# Tuning a minibinder against a bacterial toxin 50 domain

The surface covered by the binder was rich in lysine and arginine and was assembled from helices, strands and loops. It belonged to the target, a bacterial toxin 50 domain-containing protein, and the binder was an 80-residue miniprotein. All structures and outcomes here were computed, and experiments might show otherwise.

Target sequence: MIGARISNKQLRHIKDRQEWIQRGQGSYMESMDDAQKVLDAMHSGDANILGRTKQGHLVVEYDGVTGFNNNPVAGFTDQSTNVFMIKGTAKPSVVPTSPTWKQQ

Starting binder sequence: MNEEEVIRQALELVRQKKFDEAEDKVIEFLKRRYGKNATINDLDDFLDKLEDLAAKLKIDTEKFGERYIDMVKRVKKLQQ

In the starting model, binder helix 3 ran past target K9, R12, R23 and the loop from T89 to K91, while helix 4 reached R12, Q18 to R23, and K91. Below, mutated positions belong to the binder, and the partners they touch belong to the target.

1. The first candidate carried A54G/G65A, in helices 3 and 4 respectively. Neither original residue had a steady partner. The pair was predicted to be helpful and became the best design so far. The new residues also made no lasting contact, but binder D52 gained packing against G88 and a hydrogen bond to the K91 backbone, while binder E51 and T61 lost polar links to K91. A small shift in the helices may have been responsible, though neither mutation could be credited alone.

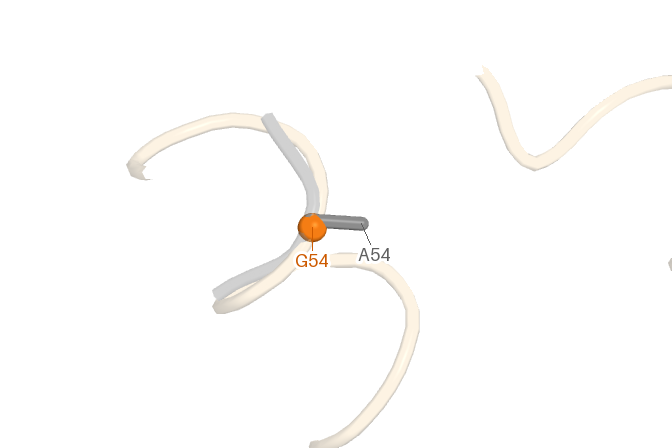
A54G, with no target residue near enough to draw; close-ups show the old side chain in gray, the new one in orange and target residues in blue. Dashes in these pictures mark polar contacts in a single prediction; the description keeps to bonds found in a majority of the models.

2. N41R/D44E/D48Q/K76S changed a broad stretch of the interface. N41 had hydrogen-bonded to R23, D44 had formed salt bridges with R12 and R23, D48 had paired with K9 and R12, and K76 had bonded to the Q22 backbone. The calculation strongly disfavored this candidate. It yielded no reliable arrangement of the complex. Adding an arginine and removing an acid opposite a positive surface was a plausible cause.

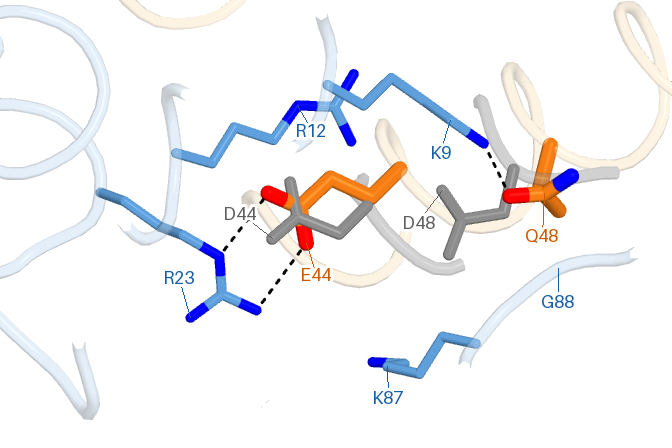
D48Q and D44E, with target K9, R12, R23, K87 and G88.

3. D45V replaced a helix 3 aspartate that only grazed K87. It was predicted to bind worse. Valine found no steady partner, and the hydrogen bond from binder N41 to R23 disappeared. Even a marginal acid may help by attracting nearby positive charge.

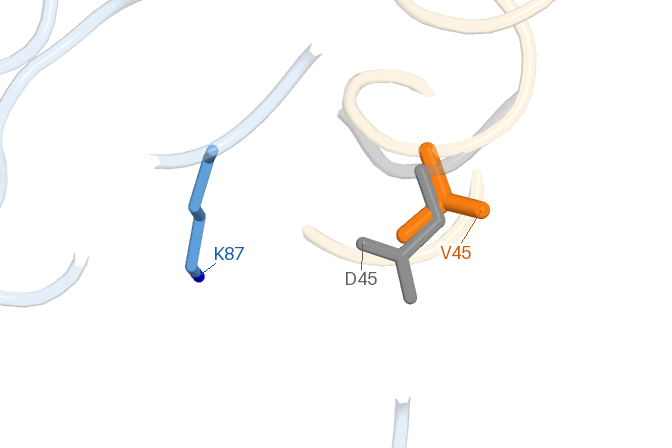
D45V beside target K87.

4. N41F/A55L put larger hydrophobic groups on helix 3, where N41 had bonded to R23 and A55 had brushed A90 and K91. The result was a large predicted loss. The binder could not be placed with confidence, so any explanation was tentative, but phenylalanine cannot reproduce the hydrogen bond of an asparagine side chain.

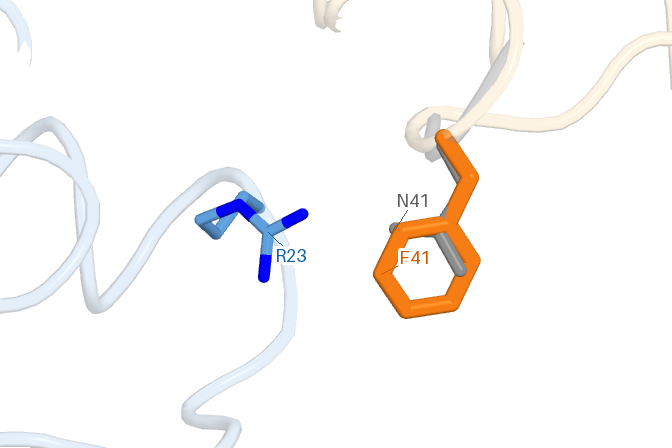
N41F near target R23, with the variant laid onto the earlier design's pose.

5. Next came N41D/D44E/L47I/A65E. N41 had bonded to R23, D44 had paired with R12 and R23, L47 had lightly touched R12, and A65 had lacked a partner. This candidate was superior by the score, and all its mutations were carried forward. D41 formed salt bridges with R23 and K87, E44 reached R12, R23, K87 and H13, and E65 packed against and paired with K91. I47 made no steady contact. Elsewhere, binder D45 gained a hydrogen bond to H57 and E51 a salt bridge to K9, while D48 lost its bridge to R12. The added negative charge probably suited the basic surface, although no single mutation was isolated.

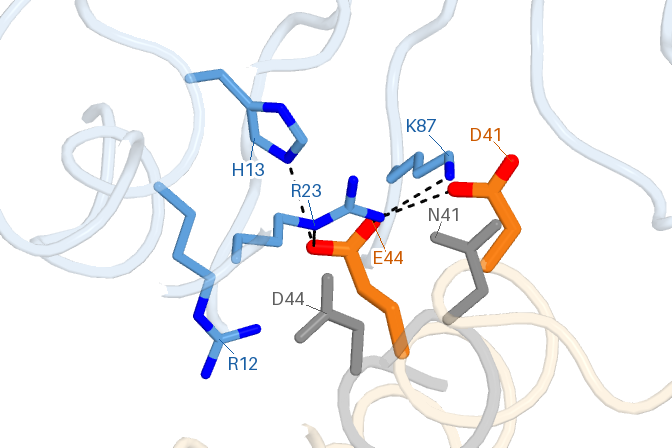
D44E and N41D, with target R12, H13, R23 and K87.

6. E44Q neutralized the glutamate that bridged R12, R23 and K87 and hydrogen-bonded to H13. It was predicted to be very harmful. Glutamine made hydrogen bonds to H13 and R23 but could form no salt bridges. Because the two side chains are nearly the same size, charge was the likely difference.

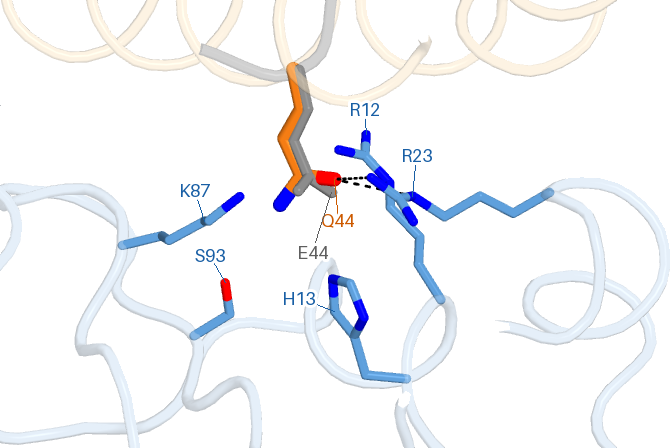
E44Q among target R12, H13, R23, K87 and S93.

7. E65R reversed the charge of the helix 4 residue paired with K91. The candidate was far inferior by the score. Arginine packed against K9 but lay close to the like charge of K91, and binder E44 lost its links to R12 and H13. Repulsion had probably replaced attraction and disturbed the neighboring contacts.

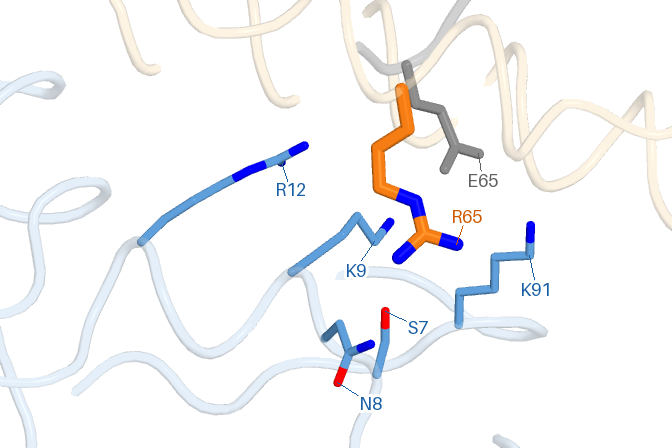
E65R, with target S7, N8, K9, R12 and K91.

8. D41L/E44F/D48E/E51D altered the acidic face of helix 3. D41 and E44 had shared R23 and K87, with E44 also reaching R12 and H13, while D48 and E51 had both paired with K9. Binding was predicted to be much worse, and no dependable model of the complex emerged. Hydrophobic groups at 41 and 44 seemed the likeliest cause, but the changes in length at 48 and 51 could have contributed.

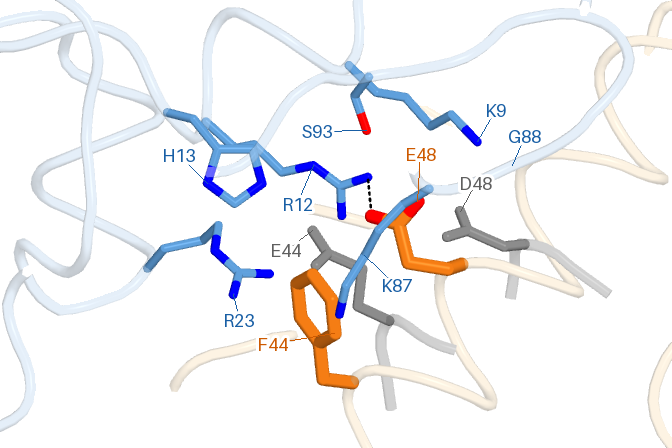
E44F and D48E, with target K9, R12, H13, R23, K87, G88 and S93.

9. In D45L/E65I, aliphatic residues replaced D45, which by now engaged H57 and K87, and E65, the partner of K91. A large loss was predicted. The binder's position became uncertain, perhaps because neither new side chain could offset the charge of a target lysine.

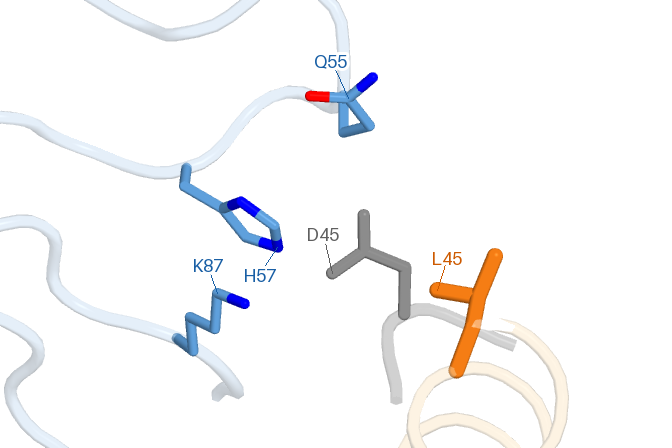
D45L near target Q55, H57 and K87.

10. E51Q/A55E/E65N/Y68H involved both interface helices. E51 had paired with K9, A55 had grazed A90, E65 had paired with K91, and Y68 had packed against R12 and bonded to R23. The calculation disfavored the set. Q51 hydrogen-bonded to K9, E55 packed against A90, N65 hardly reached K91, and H68 bonded to R12 instead of R23. Binder E44 also lost H13 and K87. The neutral contacts apparently did not make up for the missing salt bridges.

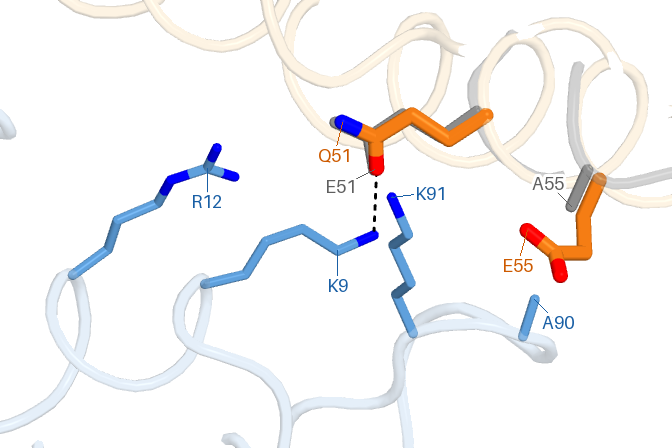
E51Q and A55E, with target K9, R12, A90 and K91.

11. I40L exchanged a helix 3 isoleucine that packed against R23 for its isomer. This mutation was predicted to bind much worse. Leucine still packed against R23, so the contacts did not explain the result.

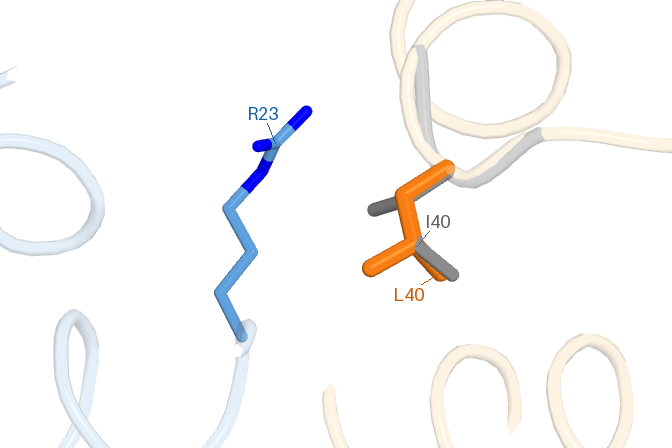
I40L beside target R23.

12. E44Q/E65D neutralized the acid lying among R12, H13, R23 and K87 and shortened the one paired with K91. The pair was strongly disfavored by the calculation and gave no trustworthy binding geometry. E44Q alone had already caused a large predicted loss, so little could be learned about aspartate at 65.

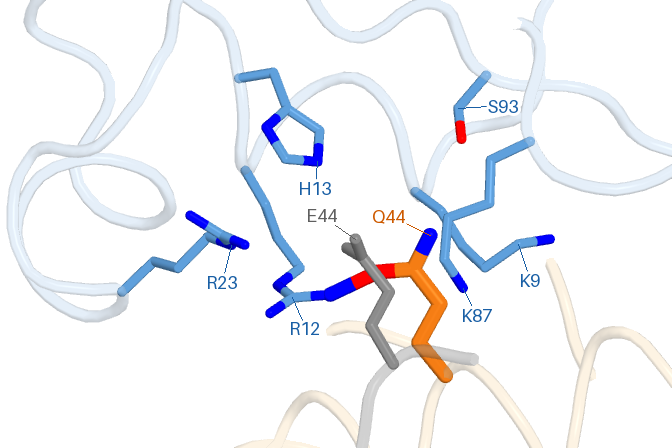
E44Q, with target K9, R12, H13, R23, K87 and S93.

13. E44D restored the starting residue in place of the glutamate that contacted R12, H13, R23 and K87. It brought a predicted gain and became the best design so far. Aspartate kept only the salt bridge to R23. Binder K76 gained a hydrogen bond to the R23 backbone, and E65 stopped packing against K91 but retained its salt bridge. The shorter acid may have let the helices seat better while preserving the charge. A longer list of partners had not meant a better prediction.

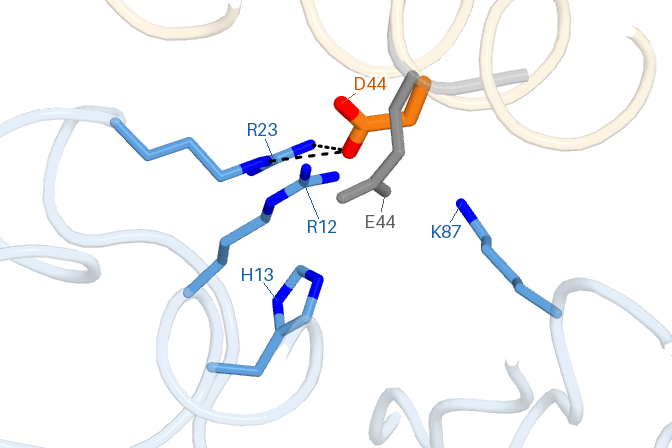
E44D among target R12, H13, R23 and K87.

14. F29Y/D41N/E65G/D70S combined changes on and off the interface. D41 had bridged R23 and K87, and E65 had paired with K91, whereas F29 in helix 2 and D70 in helix 4 had no steady partners. The candidate was far inferior by the score. N41 kept only a hydrogen bond to R23, and G65 lost touch with the target. Binder D48 regained its bridge to R12, but the D45 bond to H57 and the K76 bond to R23 vanished. The reduced negative charge probably outweighed the new contacts.

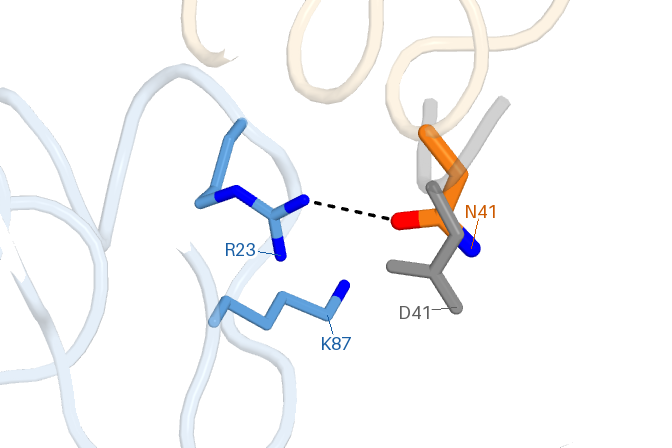
D41N, with target R23 and K87.

15. N37K/D41N changed a loop residue with no lasting target contact, along with the aspartate bridging R23 and K87. The combination was predicted to be very harmful. K37 found no partner, N41 again offered just a hydrogen bond to R23, and binder K76 lost its backbone bond. This supported a need for charge at 41, though the added lysine could also have been repelled from a distance.

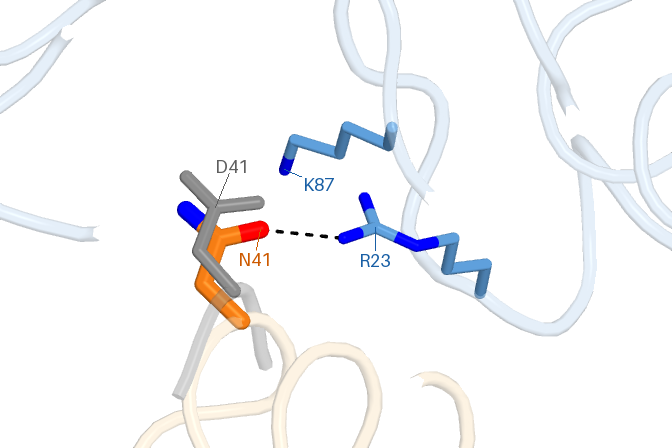
D41N beside target R23 and K87.

16. D41E/I69L made conservative substitutions at the partner of R23 and K87 and at a helix 4 residue resting on Q22. The calculation predicted a large loss. E41 paired with R23 but not K87, and L69 packed against both E19 and Q22. New contacts formed around K91, while binder K76 lost its bond to R23. Side-chain length at 41 may have mattered as well as charge, but I69L could not be ruled out as the cause.

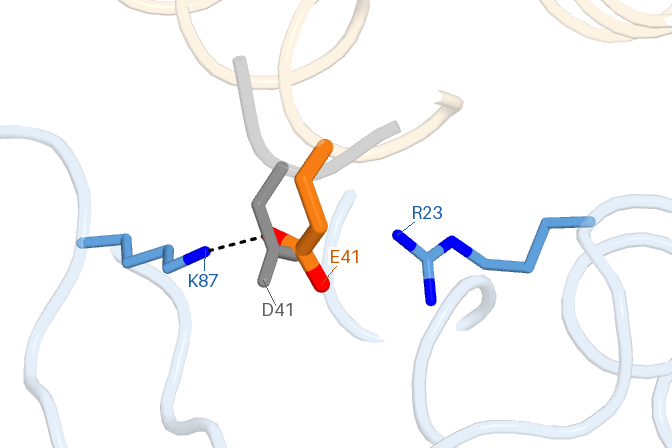
D41E, with target R23 and K87.

The best design overall was candidate 13, which differed from the start by N41D/L47I/A54G/G65E. It was far superior to the starting design by the score, and its interface was modelled with confidence.

Final binder sequence: MNEEEVIRQALELVRQKKFDEAEDKVIEFLKRRYGKNATIDDLDDFIDKLEDLGAKLKIDTEKFEERYIDMVKRVKKLQQ

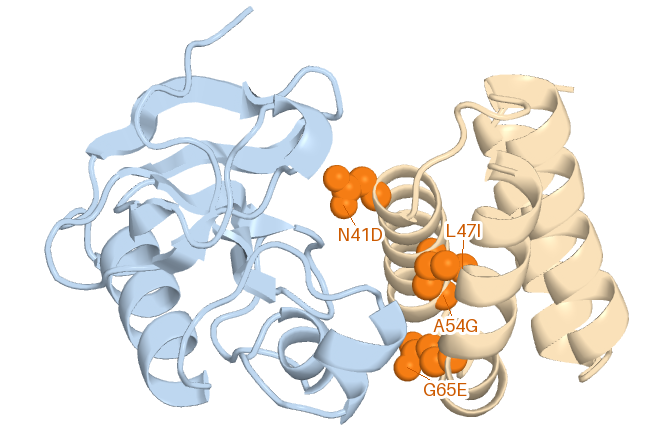
The final complex, with the target in pale blue, the binder in pale orange and side chains that differ from the start as orange spheres.

Against this target, the predictions favored a row of acids along binder helix 3: D41 facing R23 and K87, D44 facing R23, D45 near H57, D48 and E51 facing K9, and D52 hydrogen-bonding to the loop at T89 and A90. On helix 4, they favored glutamate at 65 opposite K91. Aspartate was preferred to glutamate at 44, and possibly at 41. The binder's remaining contacts came from I40 against R23, Y68 across R12 and R23, I69 against Q22, and K76 at the R23 backbone. Isoleucine at 40 was much preferred even to leucine, while the individual value of I47 and G54 stayed unresolved. The changes to avoid, according to the predictions, were those that replaced the acids at 41, 44, 45 or 65 with neutral or hydrophobic side chains, or brought positive charge up to the target's lysines and arginines.